Mutating a minibinder against an Odoribacteraceae TlpA family protein disulfide reductase

Target sequence: MKKWLIIFSLLCPVMGVAQMKAGLVPVRDTAELKVGDRVPNFVFRDTANREVSLKQFRGKYVVIDVWASWCYPCKQEFPTLTKLAERYKEKKIVFVSLSCDTEEQRWRNELWWGKMRGNQWWIAGDESSMIAFRVRAIPRLILLDKKGRIVDLKLPKPSDSRFEKMLEDLKGM

Starting minibinder, 79 residues: SILDELAKVKDKKDKATAKKAANKLFKYAKKYPDSPLIKDLRELYDLINPALGFSDSPEIYKAIREKAKELKKLMEEDQ

The two are predicted to dock like this:
């Protein structure tokens, strides 16, 4: 019987997934995802420290904005994301703000500074989603379809004119 | 004052000072959210926060020093 080992992420600098190893292979708990894959039931935390997951949004498109409090380019996109979330509030699309901050207080302080509302989620020290999405740099925007499958792993920035056009072209939104 | 300490930060050896100052800046901002200086407080906080998470960047530490000096002058003028 094989042991299931904790993944060491070879390319995610913030995660430091030091792996145990029974063998050299198979060594990963988290498969890297590609376009068309259904996203696993990753568990995140909301501002009330409740467990949340993306599966609650089945039936809607999901835009995931991966950011951190130290990421100035991420924060420059927030006004545009806020306007888009308001514009599409009656459509079958949701916007999820997902912080990969390593310290909870830095995430919460930024929510306060920016008066940030909506689906404000945090990875809470579990980097499995960042590994699976192959997030090596932020900002990173990910689009899921209504069935929780990856449509795009690397959307253009919200401030890029192509971003809203891609949203407008989504079927059944 | 913490602004005087921030005016002297140079590199990663000053991270403890910078972290302490970021915490104090945030607490002050929460206590006085309508301060006319709130944007300047946020700008200084936003310079410090990346420095806490990155390796040495002389450019960021220089920006912290300059903004701390500017904010100190603004606070003195506001009195």
């Amino acid at each position: 019987m094989k042991k299931w080992l904790i993944i060491f992420s070879l390319l995610c600098p913030v995660m430091g997934v030091a792996q145990m190893k029974a063998g050299l292979v198979p060594v990963r708990d988290t498969a890297e995802l590609k376009v068309g894959d259904r996203v696993p039931n990753f568990v995140f935390r909301d501002t009330a420290n409740r467990e949340v997951s993306l599966k609650q949004f089945r039936g809607k498109y999901v835009v995931i904005d991966v950011w951190a409090s130290w990421c100035y380019p991420c924060k420059q996109e927030f006004p545009t994301l806020t306007k888009l979330a308001e514009r599409y509030k009656e459509k079958k699309i949701v916007f999820v703000s997902l912080s990969c901050d390593t310290e909870e207080q830095r995430w919460r302080n930024e929510l306060w500074w920016g008066k940030m509302r909506g689906n404000q989620w945090w990875i809470a020290g579990d980097e499995s989603s960042m590994i699976a999405f192959r997030v090596r740099a932020i900002p990173r925007l990910i689009l899921l379809d209504k069935k929780g499958r990856i449509v795009d792993l690397k959307l253009p920035k919200p401030s890029d004119s192509r971003f809203e056009k891609m949203l407008e072209d989504l079927k059944g939104m | 004052s913490i602004l005087d300490e921030l005016a002297k930060v140079k590199d990663k050896k000053d991270k403890a000072t910078a972290k302490k100052a970021a915490n104090k800046l945030f607490k002050y901002a929460k206590k006085y959210p309508d301060s006319p200086l709130i944007k300047d407080l946020r700008e200084l906080y936003d310079l410090i926060n990346p420095a806490l998470g990155f390796s040495d960047s002389p450019e960021i530490y220089k920006a912290i020093r300059e903004k701390a000096k500017e904010l100190k002058k603004l606070m003195e003028e506001d009195q």

The starting site centred on a target helix bearing Trp112 and Trp113 beside the polar Arg106, Asn109 and Glu110, and extended to target Ser69, Trp70 and Lys75. The binder covered it with helices 2 and 3 and the loop after them. The structures and binding effects described here were all computed, and none was measured. Each round mutated the template, meaning the best design up to that point, and all mutations were in the binder.

1. Ala29Gly removed a helix 2 methyl group that rested against target Trp112 and Trp113. The variant was predicted to bind worse and was dropped. Glycine only grazed the rings, although binder Pro33 reached target Trp112 and binder Leu52 reached target Arg106. Lost packing and glycine's low helix propensity were both plausible causes.

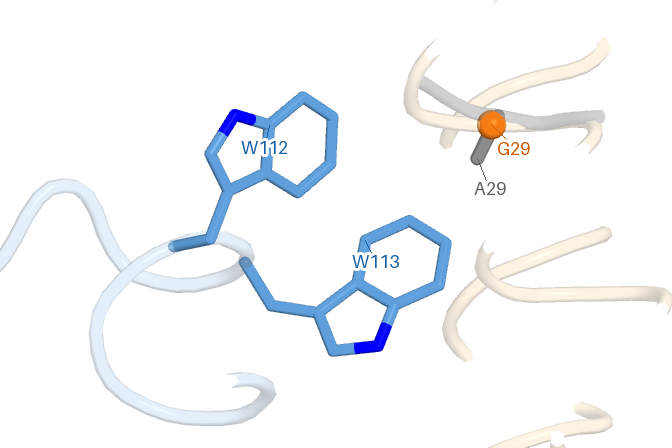
Ala29Gly beside target Trp112 and Trp113, with the old side chain in gray, the new one in orange and target residues in blue. In every panel, a dashed line is a polar contact in that particular model; the text counts only contacts that most of the models share.

2. Tyr45Gln replaced a helix 3 residue that hydrogen-bonded to target Asn109 and lay against Trp113. It ranked about level, and the template was kept. Glutamine retained the Trp113 contact without the hydrogen bond, while binder Asn49 lost some of its bonding to target Ser69 and Arg106. The tyrosine ring and hydroxyl appeared dispensable.

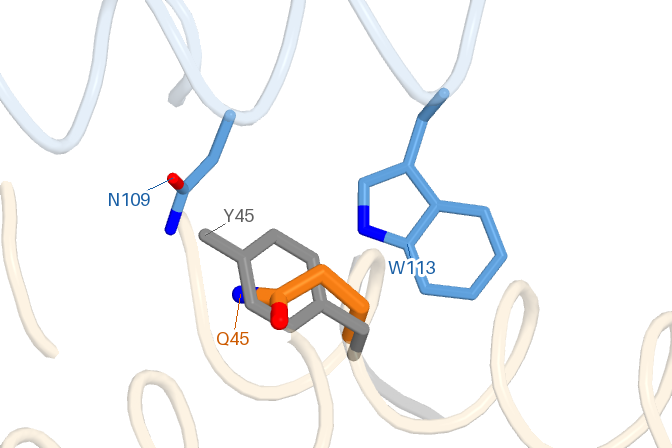
Tyr45Gln with target Asn109 and Trp113.

3. Phe26Leu exchanged a helix 2 ring nestled among target Asn109, Trp112 and Trp113 for an aliphatic side chain. It underperformed in silico and was not kept. Leucine met the same residues, but binder Ile38 lost contact with target Trp113, suggesting a poorer fit around that tryptophan.

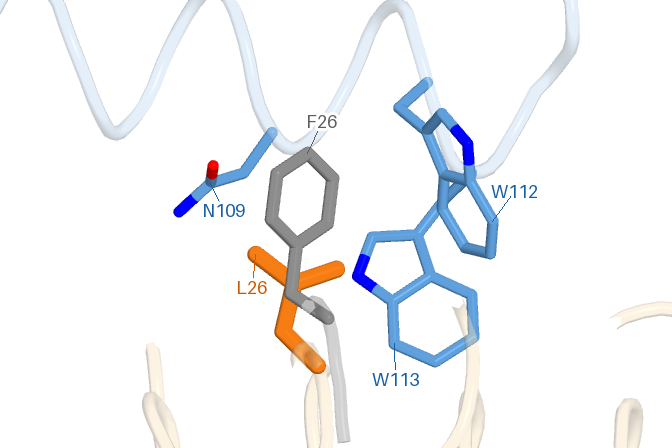
Phe26Leu with target Asn109, Trp112 and Trp113.

4. Phe26Trp/Tyr45Trp/Leu52Glu enlarged both aromatics facing target Asn109 and Trp113, and put an acid where leucine had brushed target Arg106. The variant ranked far lower and was discarded. It could not be placed reliably on the target. Two indoles may have crowded the site, but no single mutation could be blamed.

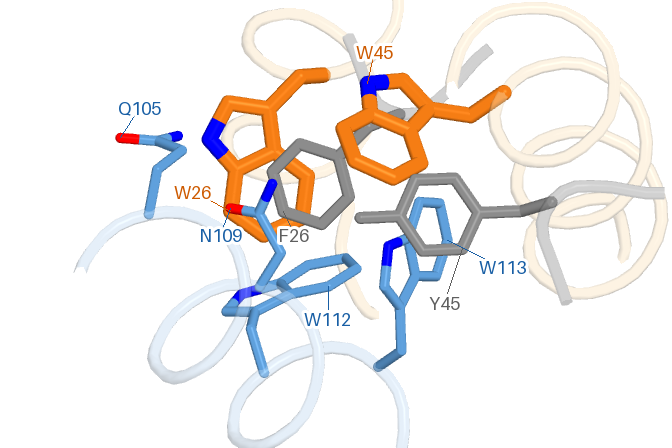
Phe26Trp and Tyr45Trp with target Gln105, Asn109, Trp112 and Trp113.

5. Phe26Tyr/Lys30Arg/Tyr45Phe added a hydroxyl to one ring facing target Asn109 and Trp113, took it from the other, and replaced a lysine lying on target Trp112. The combination was expected to hurt greatly, so the template stood. No dependable binding mode emerged to explain why such conservative exchanges cost so much.

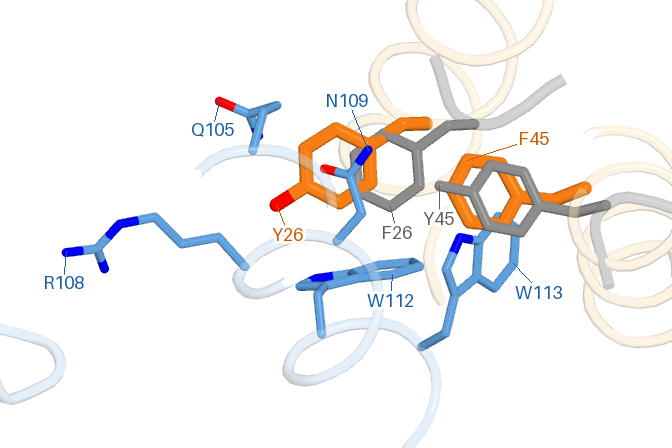
Phe26Tyr and Tyr45Phe near target Asn109, Trp112 and Trp113.

6. Phe26Lys/Tyr45Phe/Leu52Phe replaced the ring against target Trp112 and Trp113, removed tyrosine's hydroxyl near target Asn109, and enlarged the residue skimming target Arg106. It was predicted to bind far worse and was set aside. Its placement was uncertain, so the cost of partly burying a lysine remained only one possible cause.

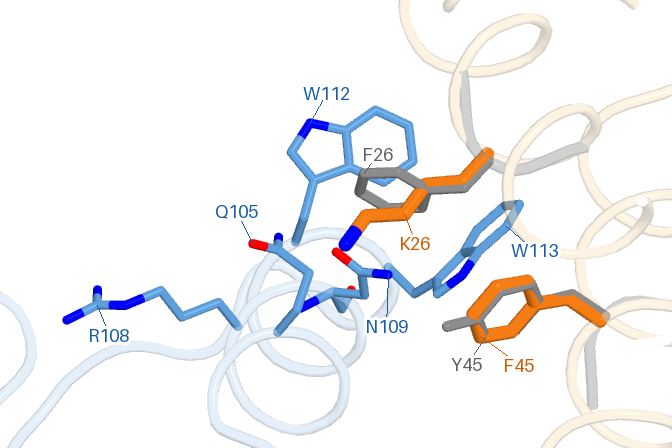
Phe26Lys and Tyr45Phe laid onto the template's pose, near target Asn109, Trp112 and Trp113.

7. Asn23Asp put a charge at a helix 2 position with no consistent target contact. Predicted binding was essentially unchanged, and the mutation was not adopted. The aspartate formed a salt bridge with target Arg106, but that arginine lost a hydrogen bond with binder Asn49 and lay near the positive binder Lys19. These effects may have cancelled.

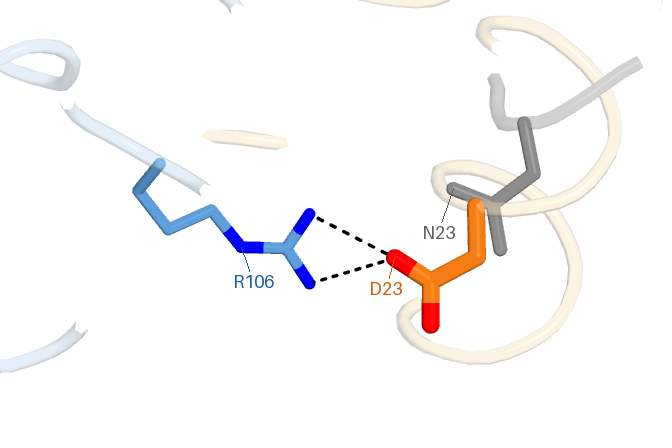
Asn23Asp with target Arg106.

8. Phe54Ile altered the loop residue resting on target Trp70. The variant performed about equally in silico, leaving the template in place. Isoleucine made the same contact, which suggested that Trp70 did not need an aromatic partner.

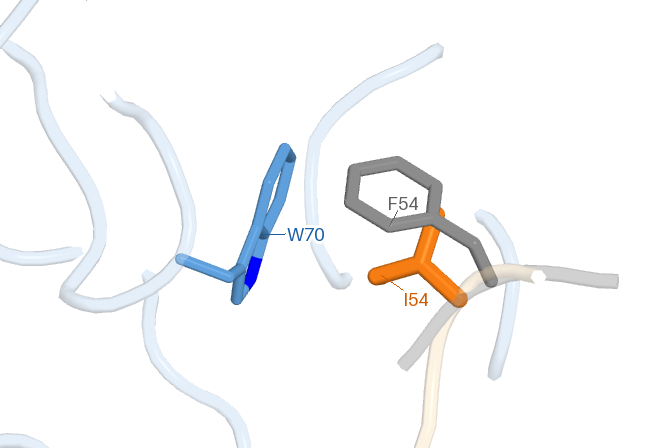
Phe54Ile with target Trp70.

9. Phe26Thr/Tyr45Gln/Pro50Val replaced both aromatics facing target Asn109 and Trp113, along with a helix 3 proline against target Trp70. It ranked far higher and became the template. The binder shifted: its Thr26 touched target Asn109 and hydrogen-bonded to Trp113, its Gln45 stayed against Trp113, and its Val50 only grazed Trp70. Binder Lys19 reached target Glu103 and binder Asn23 bonded to target Asn109, while binder Asn49 lost its hydrogen bonds to target Ser69. Smaller polar side chains and a helix relieved of proline may have allowed better seating. Tyr45Gln alone had been neutral, but the credit could not be divided among the three.

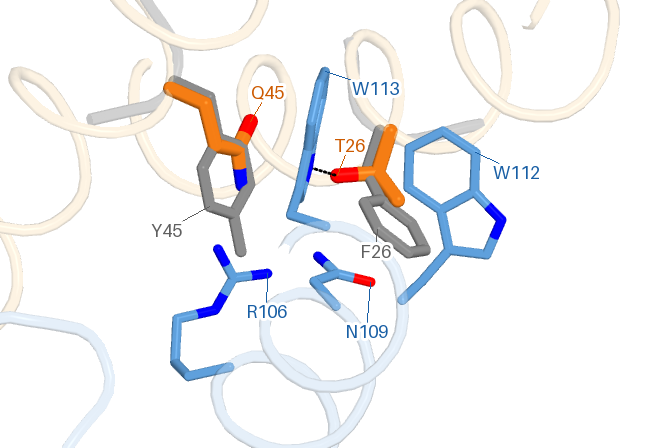
Phe26Thr and Tyr45Gln, with the old binder laid onto the new pose, beside target Arg106, Asn109, Trp112 and Trp113.

10. Asn49Asp charged a helix 3 residue that now lay against target Ser69 and Trp70. It ranked about the same and was not carried forward. Aspartate kept the Ser69 contact and formed salt bridges with target Lys75 and Arg106, but sat near target Glu110. Repulsion and desolvation may have offset the attraction.

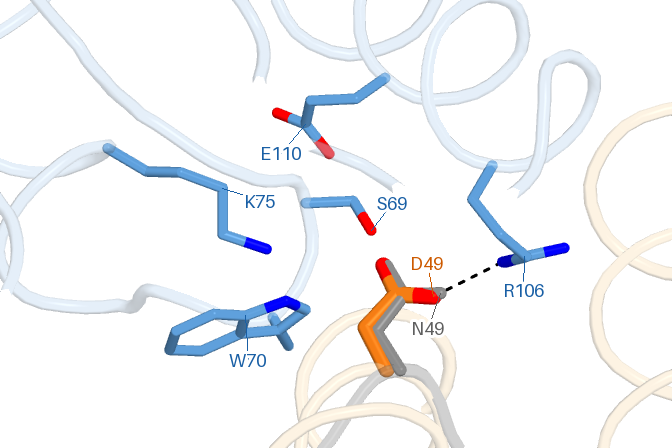
Asn49Asp with target Ser69, Trp70, Lys75, Arg106 and Glu110.

11. Leu41Tyr/Glu66Gln/Glu70Asp enlarged a helix 3 residue at the edge of target Trp113 and changed two helix 4 residues lacking regular target contacts. The variant underperformed badly in silico and was dropped. No trustworthy complex was obtained. Tyrosine might have disturbed the helix packing beside Trp113, though it was never tested alone.

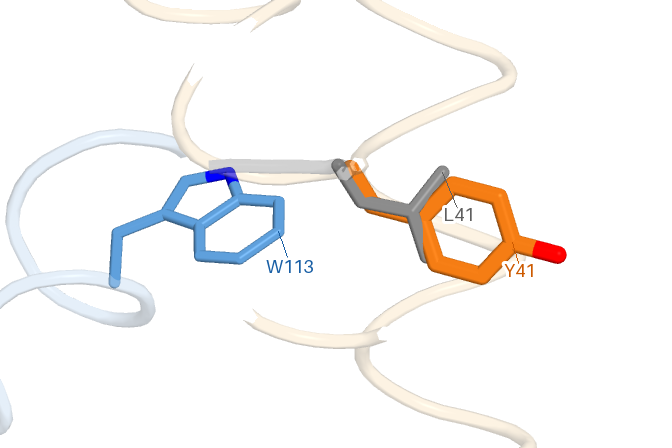
Leu41Tyr laid onto the template's pose, with target Trp113.

12. Leu25Lys/Gln45Glu/Gly53Ala changed a leucine that brushed target Trp113, the glutamine lying against that ring, and a loop glycine marginally touching target Lys21 and Trp70. It was predicted to bind far worse, and the template was retained. The binder had no well-defined position. New charges beside a largely nonpolar indole were one possible cause.

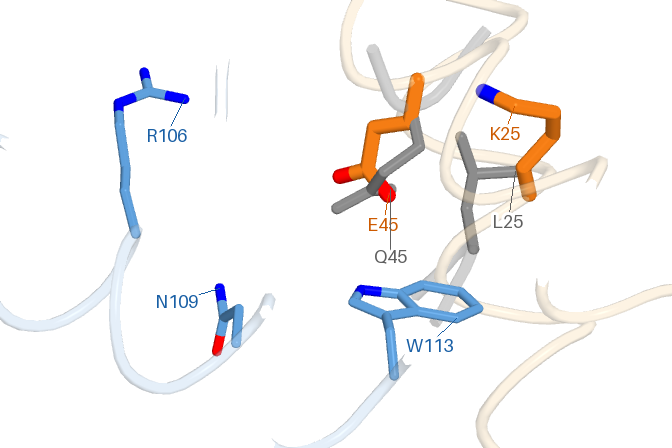
Gln45Glu and Leu25Lys with target Arg106, Asn109 and Trp113.

13. Glu43Asp/Leu47Val/Phe54Ser shortened two helix 3 residues without stable target contacts and replaced the ring against target Ala18, Gln19 and Trp70. The set was expected to hurt severely and was rejected. With the geometry unresolved, either the loss of nonpolar cover on Trp70 or the poorer helix formers in helix 3 could have contributed.

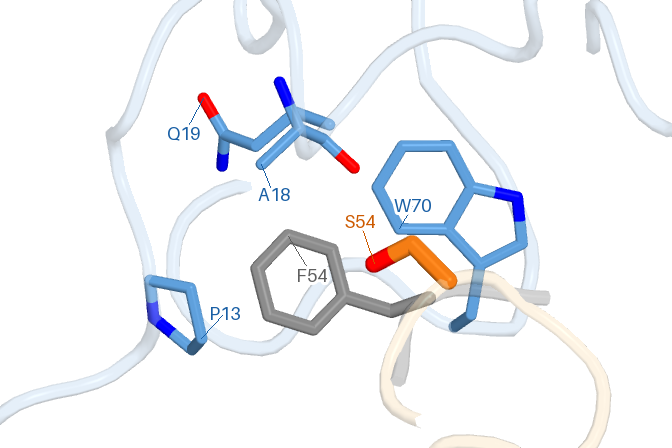
Phe54Ser laid onto the template's pose, with target Pro13, Ala18, Gln19 and Trp70.

14. Arg42Gly/Glu43Arg/Lys67Glu removed an arginine that paired with target Glu110, lay on Trp113 and sat near Lys75, and reversed two charges with no lasting target contact. It ranked far lower and was not kept. No reliable arrangement was predicted. Losing the salt bridge and putting glycine in a helix were likely costs, although the charge reversals could also have mattered.

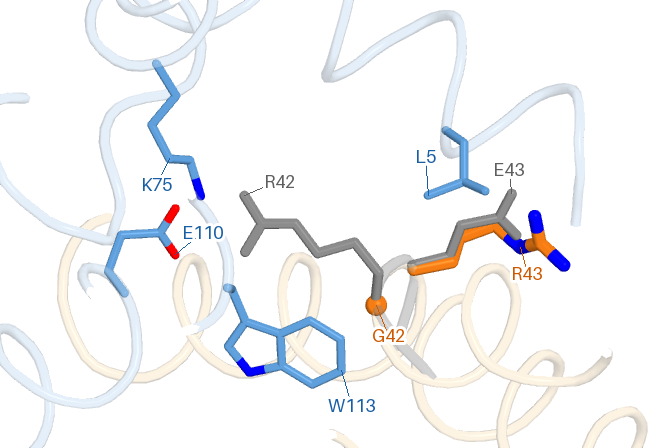
Arg42Gly and Glu43Arg laid onto the template's pose, with target Leu5, Lys75, Glu110 and Trp113.

15. Ala22Gln/Val50Leu/Glu66Asp enlarged an alanine just touching target Arg106 and Asn109 and a valine just touching target Trp70, and shortened a helix 4 acid with no settled partner on the target. Predicted binding was far worse, so the template stayed. The modelled complex was too uncertain to explain this, though the larger side chains may have lacked room.

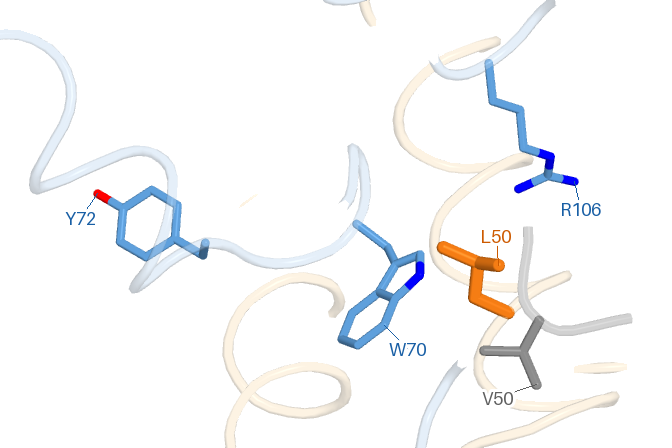
Val50Leu with target Trp70, Tyr72 and Arg106.

16. Thr26Pro replaced the threonine that touched target Asn109 and hydrogen-bonded to Trp113. It ranked lower and was discarded. Proline kept only the Asn109 contact, and the binder moved. Its Gln45 now bonded to Trp113, but its Lys19, Asn23 and Leu52 lost their links to target Glu103, Asn109 and Arg106, respectively. The missing hydroxyl and proline's strain on helix 2 were both plausible reasons.

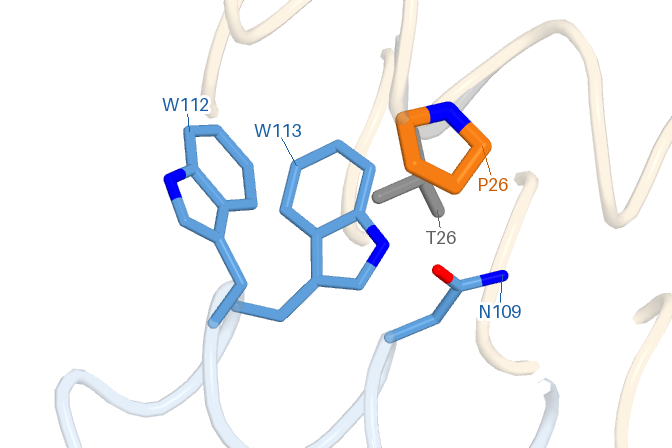
Thr26Pro with target Asn109, Trp112 and Trp113.

17. Phe54Pro replaced the loop ring lying against target Ala18, Gln19 and Trp70. The variant outperformed the template in silico and took its place. Proline kept only the Trp70 contact, and a shift brought binder Ile38 onto target Trp113 and binder Leu47 onto target Trp4 and Phe8. A compact, stiffer loop may have favored this seating while still offering Trp70 a nonpolar surface.

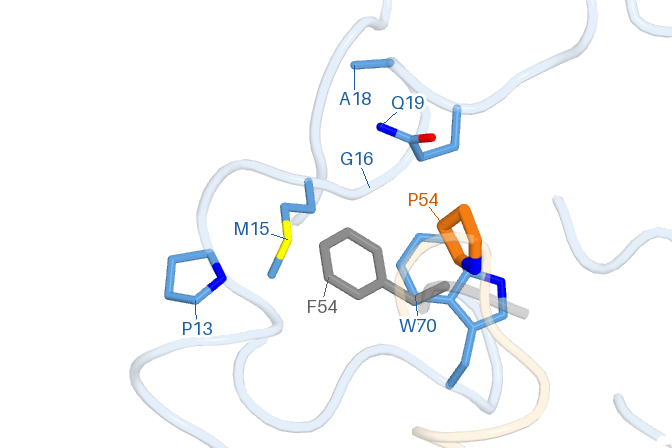
Phe54Pro near target Met15, Ala18, Gln19 and Trp70.

18. Thr26Leu/Ile60Phe/Ala63Met replaced the threonine bonded to target Trp113 and enlarged two helix 4 residues, the first grazing target Leu11 and the second resting on target Trp4. It was predicted to bind worse and was not adopted. Binder Leu26 touched target Asn109, Trp112 and Trp113 without the hydrogen bond, while binder Phe60 met target Phe8 and binder Met63 stayed on Trp4. Binder Lys19 lost its packing with target Glu103, and binder Ile38 left Trp113. The latter also happened in round 3, hinting that leucine fitted position 26 poorly.

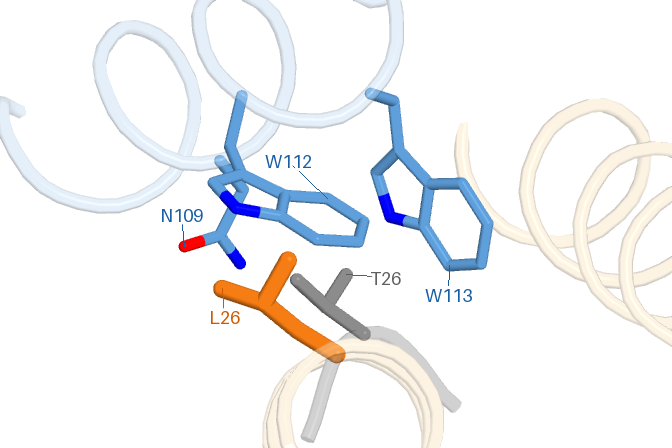
Thr26Leu with target Asn109, Trp112 and Trp113.

The best design was the round 17 template, carrying Phe26Thr/Tyr45Gln/Pro50Val/Phe54Pro. It ranked far higher than the start, and its interface was predicted with confidence.

Final sequence: SILDELAKVKDKKDKATAKKAANKLTKYAKKYPDSPLIKDLRELQDLINVALGPSDSPEIYKAIREKAKELKKLMEEDQ

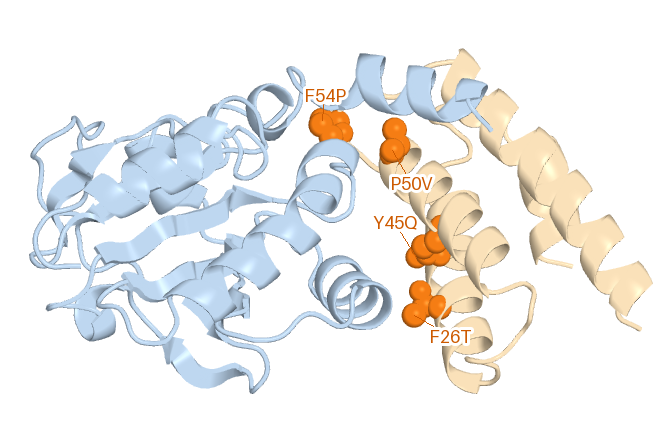
The final complex, with the target in pale blue, the binder in pale orange and side chains that differ from the start as orange spheres.

The predictions favored a binder that surrounded target Trp112 and Trp113 with its Thr26, Ala29, Lys30, Ile38, Arg42 and Gln45. The best combination had a small hydrogen-bonding side chain at 26, a methyl group at 29 and a neutral residue at 45, where no ring was needed. Around this core, binder Lys19, Arg42 and Asp46 formed salt bridges with target Glu103, Glu110 and Lys75, respectively, and binder Asn23 hydrogen-bonded to target Asn109. Extra salt bridges from aspartate at binder position 23 or 49 brought no predicted gain.

At target Trp70, the predictions favored a nonpolar residue at binder position 54, with proline the best of those tried. Target Trp4 and Phe8 formed a further patch in the final model, covered by nonpolar binder Leu47, Val50 and Ala63 together with Glu43 and Lys67, although none of these was tested alone.

Single mutations argued against glycine at binder position 29 and leucine or proline at 26. More tentatively, since they came only in combinations, the predictions disfavored bulkier rings or new charges beside target Trp113, serine at binder position 54, and removal of binder Arg42.